The target is a DUF2004 domain-containing protein from Clostridiaceae, and the sequence used here may be a single domain of it: MLDKNTIIQNLQNEGLDEIDEIEYDDEDVIVLNFFYTFDETELDAARQFANDNAEEEKTEDEWYEECFLPYLTDMAADNIKDIVDEIGEKFDLEGEFILYEMDRDYHDQCECILVLTKKGKDVDIEQILEEIEQ

Its site is a set of strands bordered by acidic loops and a helix, offering both negative charge and hydrophobic surface. The binder is a 117-residue nanobody with this starting sequence: EVQLVESGGGLVQPGRSLTLSCAASGSTTNLRRMGWYRQAPGKQRELVAAIDGSSTDYADSVKGRFTISRDNAKNSIYLQMNSLRPEDTALYYCARIRVFLRLADYWGQGTQVTVSS

The two are predicted to dock like this:
Amino acid sequence: MLDKNTIIQNLQNEGLDEIDEIEYDDEDVIVLNFFYTFDETELDAARQFANDNAEEEKTEDEWYEECFLPYLTDMAADNIKDIVDEIGEKFDLEGEFILYEMDRDYHDQCECILVLTKKGKDVDIEQILEEIEQ
Amino acid sequence: EVQLVESGGGLVQPGRSLTLSCAASGSTTNLRRMGWYRQAPGKQRELVAAIDGSSTDYADSVKGRFTISRDNAKNSIYLQMNSLRPEDTALYYCARIRVFLRLADYWGQGTQVTVSS
């Protein structure tokens, strides 16, 4: 059986925010919803990236949608993957996750769904989410 | 943690208007998606209106009569209720809603709206 409370505590200790467990009818599967919060260093890096890669007459929409937000999304995905891999080694789990599309006015956080399973269990995150969303 | 405080409820005659306000406090909670719910006596709580960034969504029963809006400087959302009907009588709640499953996970205490002759 998976030790859900200890796993969630470890994820919180890695800095993931407002972790909520979504009930799912399989004891070998844990479904979590949480936020990845960017700090000022990460936000400044994304701003610098967008400023450096904007064309001279780049619109505000292009600055956000083509540079700033994709950079933040990629950074969050990379960091979450590292956290999930570390948790997976510690608890003998595999993880898959989905990041929701960010909003330019609320770019301090990115919302994520994470599915953790025992290693060797053949699961499909898309199918699991479809079953939960009925 | 976030605290949500509703205001603006009251007793009004059918056909009149009311504006509900919801103020959020708390520095760490994502307020991108918020909404108004209502619960009439003996009924389940239902979503009335939601706002997600600049996008809005409404229950069919209130489309064209109710408008949700927000003021980010005040961390507040509003519900403009026009052409009120007796069936709009309910306790109205403000909530923070996660994008996933539309899970409302922080709630206010509610403000009563009564539409009666």
């Amino acid at each position: 059986m998976l030790d859900k409370n200890t796993i969630i505590q470890n994820l919180q200790n890695e800095g993931l925010d407002e972790i909520d467990e979504i009930e799912y009818d399989d004891e070998d599967v844990i479904v979590l919803n949480f936020f990845y919060t960017f700090d000022e260093t990460e936000l400044d890096a994304a701003r610098q990236f967008a400023n450096d890669n904007a064309e001279e007459e780049k619109t505000e929409d292009e600055w956000y949608e083509e540079c700033f937000l994709p950079y933040l999304t990629d950074m969050a995905a990379d960091n979450i993957k590292d956290i999930v891999d570390e948790i997976g080694e510690k608890f003998d789990l595999e993880g898959e996750f989905i990041l929701y599309e960010m909003d330019r006015d609320y770019h301090d956080q990115c919302e994520c769904i994470l599915v953790l399973t025992k290693k060797g269990k053949d699961v499909d995150i898309e199918q699991i989410l479809e079953e939960i969303e009925q | 943690e976030v605290q949500l405080v509703e205001s603006g409820g009251g007793l009004v005659q059918p056909g009149r208007s009311l504006t509900l306000s919801c103020a959020a406090s708390g520095s760490t909670t994502n307020l991108r998606r918020m909404g108004w719910y209502r619960q009439a006596p003996g009924k389940q709580r239902e979503l009335v209106a939601a706002i997600d960034g600049s996008s809005t969504d409404y229950a069919d029963s209130v489309k064209g009569r109710f408008t949700i809006s927000r003021d980010n400087a005040k961390n507040s959302i509003y519900l403009q209720m026009n052409s009120l009907r007796p069936e709009d009588t309910a306790l109205y709640y403000c909530a923070r809603i996660r994008v996933f499953l539309r899970l409302a996970d922080y709630w206010g205490q509610g403000t009563q709206v009564t539409v009666s002759s």

Residues are numbered sequentially along each chain, not by an antibody scheme. All structures and outcomes are computed rather than measured, with each effect drawn from a comparison of predicted interfaces.

In the starting design, the binder's CDR3 reaches from target Glu18 and Phe35, across the strand bearing Glu111, to the helix around Ile132. CDR1 and two framework residues gather near target Tyr106. Each variant is made from the running best, which is initially this design.

The first variant mutates CDR3 arginine 96 to leucine. The arginine forms a salt bridge with target Glu18 and rests against Phe35. From what the model says, the mutation likely diminishes binding greatly. No reliable pose emerges, but a plausible cause is that leucine cannot pair with the glutamate.

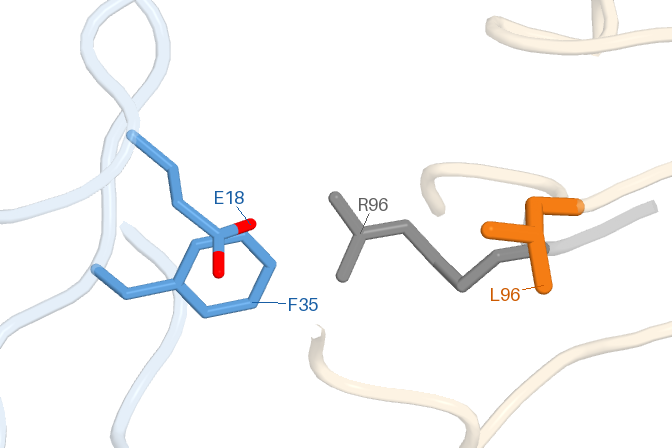
Binder arginine 96 to leucine near target Glu18 and Phe35, with the old side chain gray, the new one orange and target residues blue. Throughout, dashed lines are the polar contacts of just the one model drawn; the text goes by what most predictions agree on, which may be fewer bonds.

Another variant changes CDR3 arginine 98 to asparagine. Arg98 forms a salt bridge with target Glu18, hydrogen-bonds to the Glu18 backbone and to Asn33, and lies against Phe35. In silico, the mutation should lower affinity sharply. The binder cannot be placed with confidence; asparagine is probably too short to span these partners.

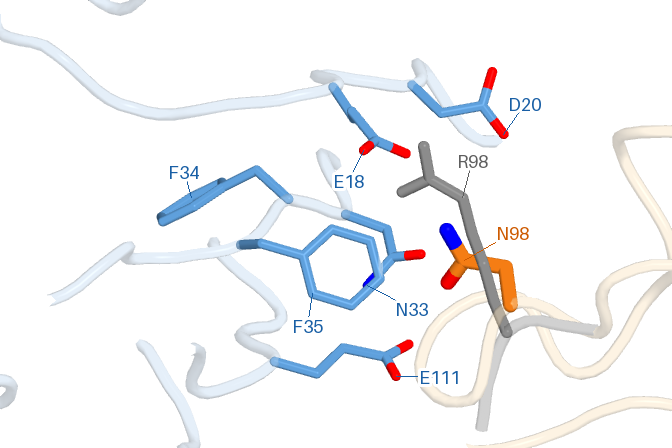
Binder arginine 98 to asparagine, laid onto the earlier design's pose, with target Glu18, Asn33 and Phe35.

Further along CDR3, mutating leucine 103 to arginine replaces a residue that only grazes target Asp20 and Ile22. Relative to the running best, this makes the predicted interaction stronger. Arg103 forms a salt bridge with Asp20, which likely explains the gain, while binder Phe100 shifts from target Ile22 and Asn33 toward Ile98 and Leu99. This variant becomes the running best.

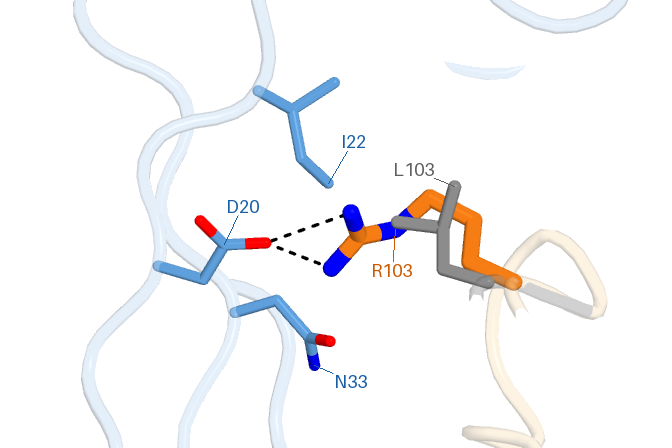
Binder leucine 103 to arginine, with target Asp20, Ile22 and Asn33.

In this background, binder Arg98 hydrogen-bonds to target Asn33 and the Glu18 backbone and contacts Phe35. A variant changing arginine 98 to histidine is predicted to underperform the running best by a wide margin. It yields no dependable pose. Histidine is shorter and mostly neutral, so it presumably cannot reproduce the arginine's hydrogen bonds.

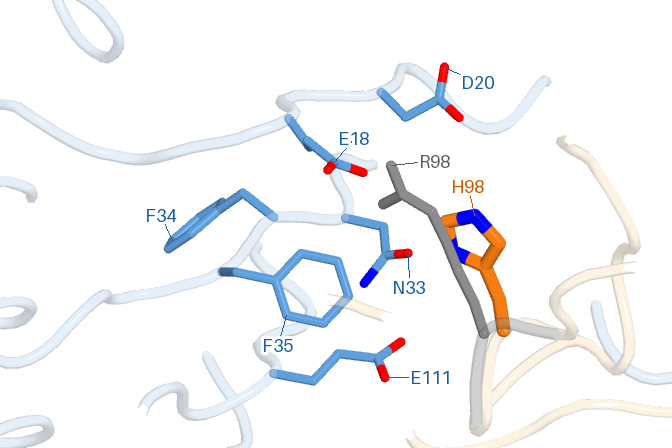
Binder arginine 98 to histidine, with target Glu18, Asn33 and Phe35.

Mutating binder arginine 96 to tyrosine puts an aromatic ring at the position that engages target Glu18 and Phe35. This variant is expected to be much the weaker binder. Its placement is uncertain. Tyrosine could in principle stack on Phe35, but it supplies no positive charge for Glu18.

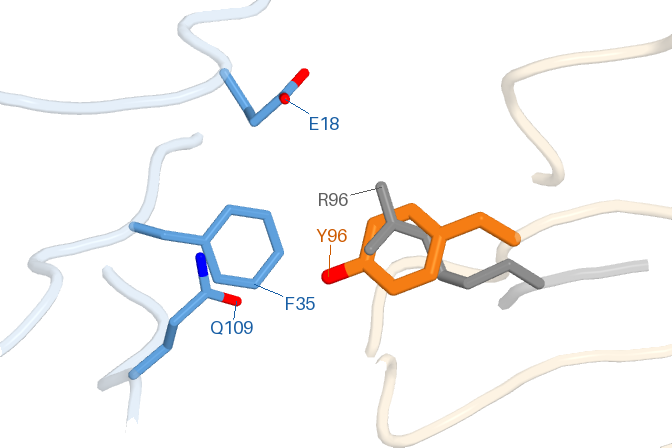
Binder arginine 96 to tyrosine, with target Glu18, Phe35 and Gln109.

One variant combines asparagine 30 to glycine and arginine 32 to tyrosine in CDR1 with phenylalanine 100 to proline in CDR3. Asn30 contacts target Phe35 and Gln109, while Arg32 lies against target Tyr100, Asp103 and Tyr106 and bonds to the Glu101 backbone. Phe100 covers the target surface around Ile98, Tyr100 and Ile113, and its backbone bonds to Glu111. According to the model, the combination likely diminishes binding.

Gly30 only brushes target Gln109, and Tyr32 keeps target Asp103 and Tyr106 but loses the hydrogen bond. Pro100 meets target Ile22, Ile113 and Glu133 but, having no amide hydrogen, cannot donate a bond to Glu111. A new salt bridge from binder Arg33 to target Glu111 apparently does not compensate, though no single mutation can be blamed.

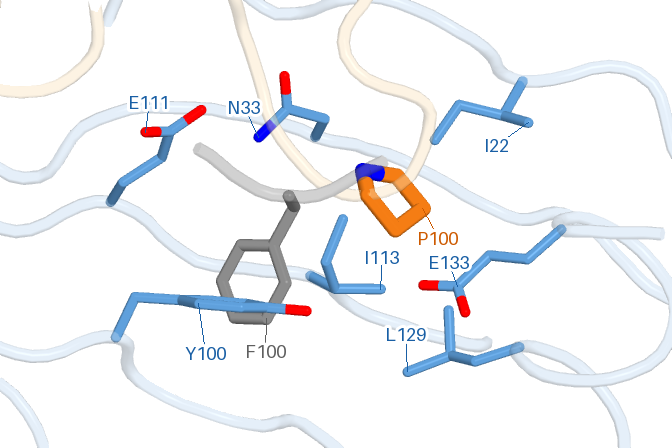
Binder phenylalanine 100 to proline, with target Ile22, Glu111, Ile113 and Glu133.

Binder Asn30 leans on target Phe35 and makes a backbone hydrogen bond to Gln109. In silico, mutating asparagine 30 to tryptophan should lower affinity substantially. Trp30 touches both residues, but the hydrogen bond disappears, as does one from binder Thr29 to target Glu18. The bulky ring may displace CDR1 from its polar contacts.

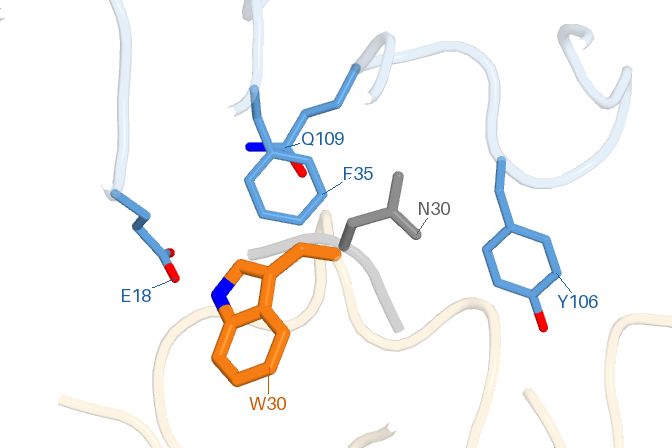
Binder asparagine 30 to tryptophan, with target Glu18, Phe35, Tyr106 and Gln109.

The next variant changes binder leucine 31 to valine, arginine 32 to isoleucine and arginine 96 to tryptophan. Leu31 scarcely reaches target Tyr106, Arg32 engages the target loop from Tyr100 to Tyr106, and Arg96 holds target Glu18 and Phe35. Relative to the running best, the computed interaction is far weaker. No pose is trustworthy, and the effects cannot be separated, although removing two positive charges from an acidic site is plausibly costly.

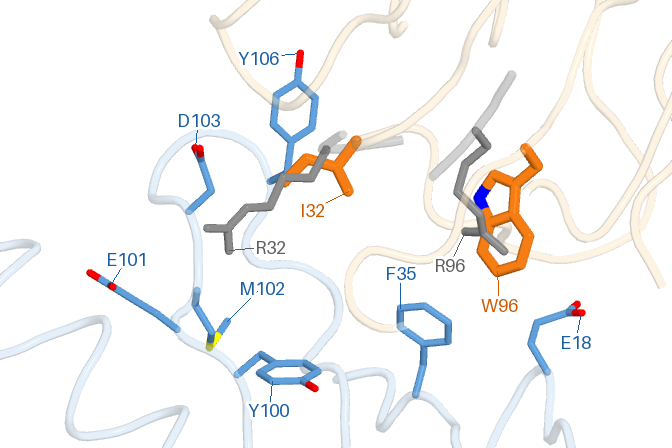
Binder arginine 32 to isoleucine and arginine 96 to tryptophan, with target Glu18, Phe35 and residues of the Tyr100 to Tyr106 loop.

Within CDR3, arginine 96 to lysine, arginine 98 to asparagine and arginine 103 to lysine are made together. Arg96 and Arg103 pair with target Glu18 and Asp20, respectively, and Arg98 bonds to target Glu18 and Asn33. The set is predicted to fall far short of the running best. The complex is not confidently modelled. Asparagine at position 98 is very damaging alone in the starting design, so this result cannot show whether the lysines are tolerated.

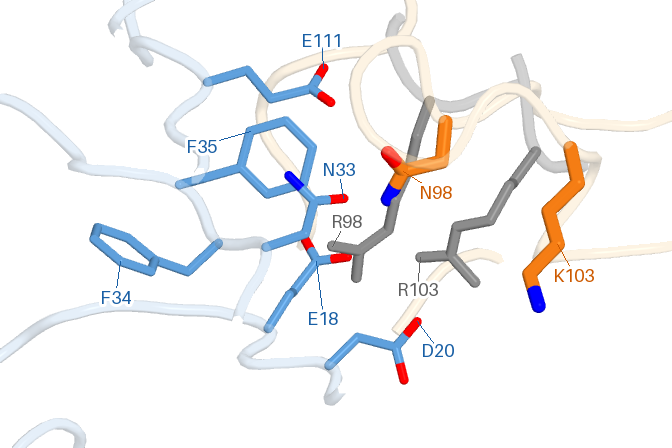
Binder arginine 98 to asparagine and arginine 103 to lysine, laid onto the earlier design's pose, with target Glu18, Asp20, Asn33 and Phe35.

Changing binder arginine 98 to serine shortens the side chain that spans target Glu18, Asn33 and Phe35. This variant is modelled as a far weaker binder than the running best. Again there is no reliable pose, which suggests that polarity cannot substitute for arginine's reach and charge.

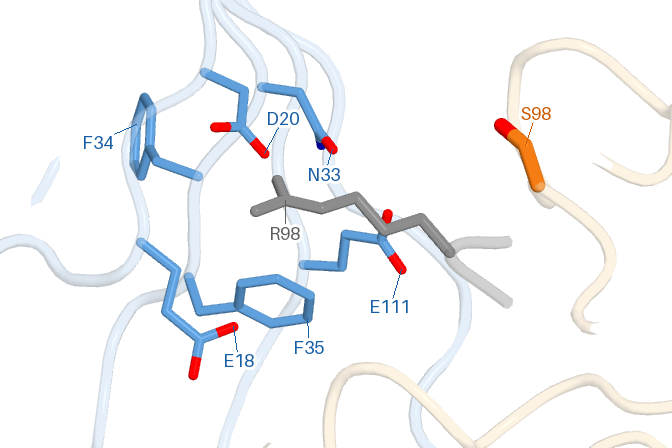
Binder arginine 98 to serine, with target Glu18, Asn33 and Phe35.

Mutating binder phenylalanine 100 to valine alters a residue that contacts target Ile98, Leu99, Tyr100 and Glu111 through Ile113. From what the model says, this likely has no appreciable effect on binding, and the phenylalanine is retained. Val100 covers a smaller patch, target Asn33, Tyr100 and Glu111, but preserves the backbone hydrogen bond to Glu111. That bond may matter more than the ring, consistent with the proline-containing variant.

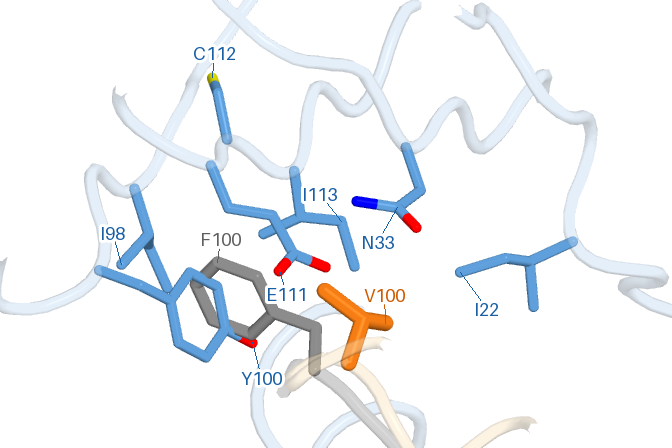
Binder phenylalanine 100 to valine, with target Asn33, Ile98, Tyr100, Glu111 and Ile113.

Binder Arg103 pairs with target Asp20. In silico, changing arginine 103 to phenylalanine should lower affinity greatly. The ring settles against target Ile22, but this hydrophobic contact seems a poor exchange for the salt bridge.

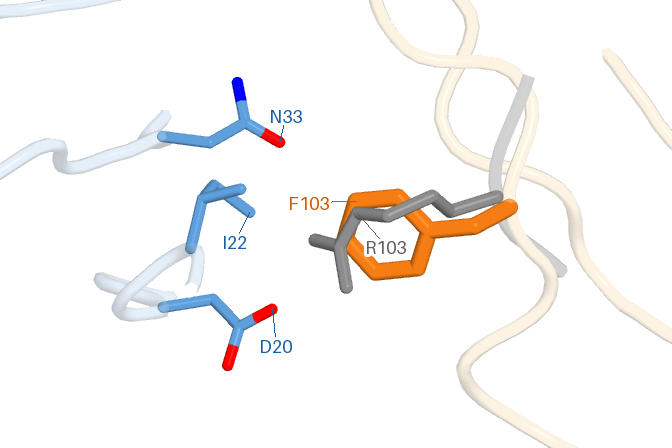
Binder arginine 103 to phenylalanine, with target Asp20, Ile22 and Asn33.

Binder arginine 96 to tryptophan is next examined alone, replacing the partner of target Glu18 and Phe35. Relative to the running best, it makes the predicted interaction much weaker. Trp96 still meets Phe35 but forms no salt bridge, and binder Asn30 and Leu101 lose contact with target Phe35 and Glu133, respectively. Aromatic packing thus appears insufficient without the charge.

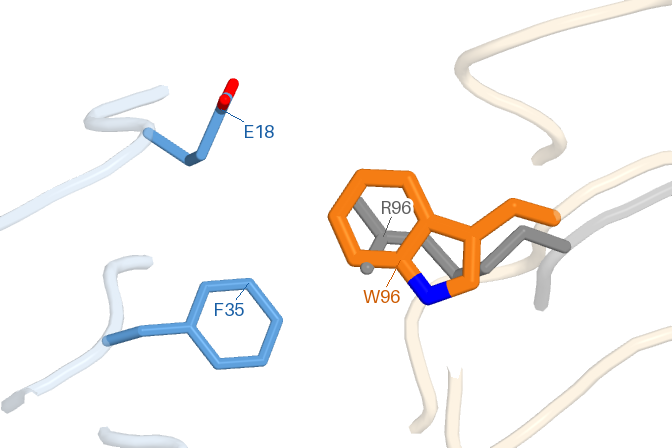
Binder arginine 96 to tryptophan, with target Glu18 and Phe35.

A further variant changes binder arginine 103 to isoleucine, at the position paired with target Asp20. It is computed to underperform the running best. Ile103 makes only glancing contact with target Asp20 and Ile22, like the original leucine, again pointing to the value of the salt bridge.

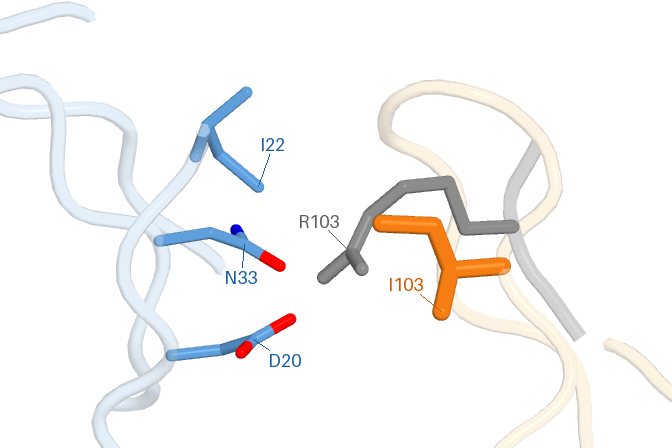
Binder arginine 103 to isoleucine, with target Asp20, Ile22 and Asn33.

Mutating binder arginine 96 to proline places a cyclic residue where the arginine meets target Glu18 and Phe35. The resulting variant is predicted to be by far the weaker binder. Pro96 has no stable target contact, the pose shifts, and binder Asn30 loses its bond to target Gln109. Backbone restriction may compound the loss of charge.

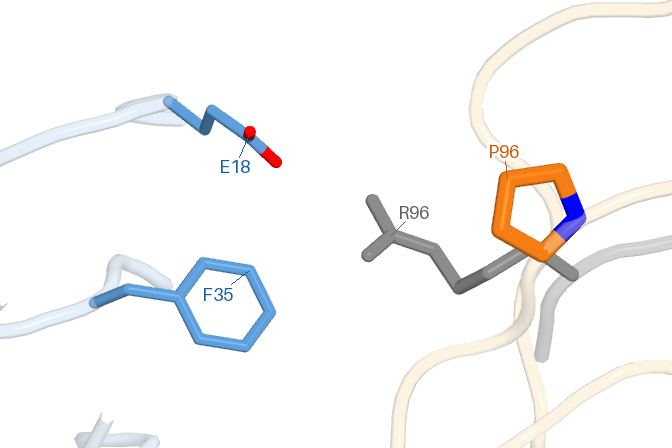
Binder arginine 96 to proline, with target Glu18 and Phe35.

Another combination joins arginine 33 to leucine in CDR1 with valine 99 to leucine and tyrosine 106 to phenylalanine in CDR3. Binder Arg33 has no persistent target contact, and binder Tyr106 only skims target Glu18. Val99 rests on target Tyr100 and bonds through its backbone to Glu111. According to the model, the combination likely enhances binding, and all three mutations enter the running best.

Binder Leu99 keeps the valine's contacts and adds packing against target Glu111, while the other two positions remain largely disengaged. Binder Phe100 moves toward target Ile22, Asn33 and Leu129. Fuller packing by the longer leucine is a possible explanation, but no variant isolates it.

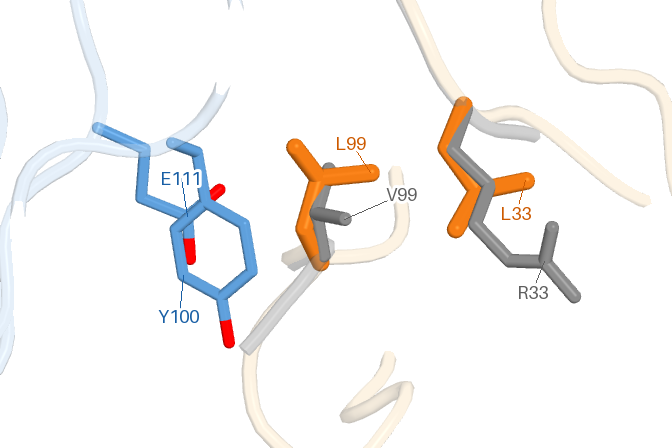
Binder valine 99 to leucine and arginine 33 to leucine, with target Tyr100 and Glu111.

Binder Leu101, in CDR3, lies against Ile132 and Glu133 of the target helix. In silico, mutating leucine 101 to phenylalanine should raise affinity, and the mutation is carried forward. Phe101 keeps both contacts and also reaches target Ile22 and Leu129, as binder Phe100 moves from those residues toward target Ile98 and Glu111. The larger ring probably fills the hydrophobic space between helix and loop more completely.

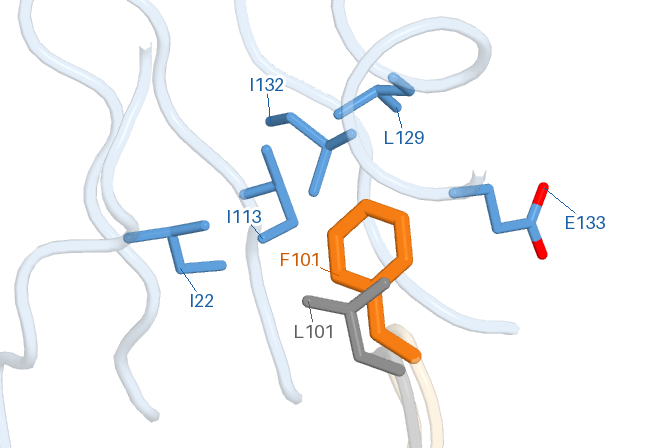
Binder leucine 101 to phenylalanine, with target Ile22, Ile113, Leu129, Ile132 and Glu133.

This last variant is the best overall and is predicted to bind far better than the start, from which it differs by Leu33, Leu99, Phe101, Arg103 and Phe106. Its confidently modelled interface still leaves binder Asp52 and Asp105 near the like charges of target Asp103 and Glu18, respectively. Its sequence is: EVQLVESGGGLVQPGRSLTLSCAASGSTTNLRLMGWYRQAPGKQRELVAAIDGSSTDYADSVKGRFTISRDNAKNSIYLQMNSLRPEDTALYYCARIRLFFRRADFWGQGTQVTVSS

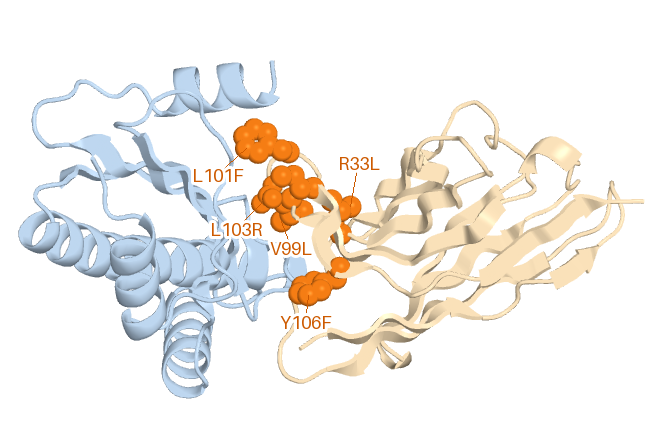
The final complex, with the target pale blue, the binder pale orange and side chains that differ from the start as orange spheres.

Against this target, the predictions favor arginines at binder positions 96, 98 and 103, which engage the acidic Glu18 and Asp20 and the neighboring Asn33 and Phe35 of the target. Between these arginines they favor a hydrophobic CDR3 tip, with positions 99 and 100 offering backbone hydrogen bonds to target Glu111. Binder position 100 accepts valine or phenylalanine, whereas position 101 does better with phenylalanine than leucine against the target helix. In CDR1, they support keeping the compact, polar Asn30 and, less certainly, Arg32, which is only changed in combination. They disfavor uncharged replacements for the three CDR3 arginines, a bulky ring at binder position 30 and probably proline at binder position 100.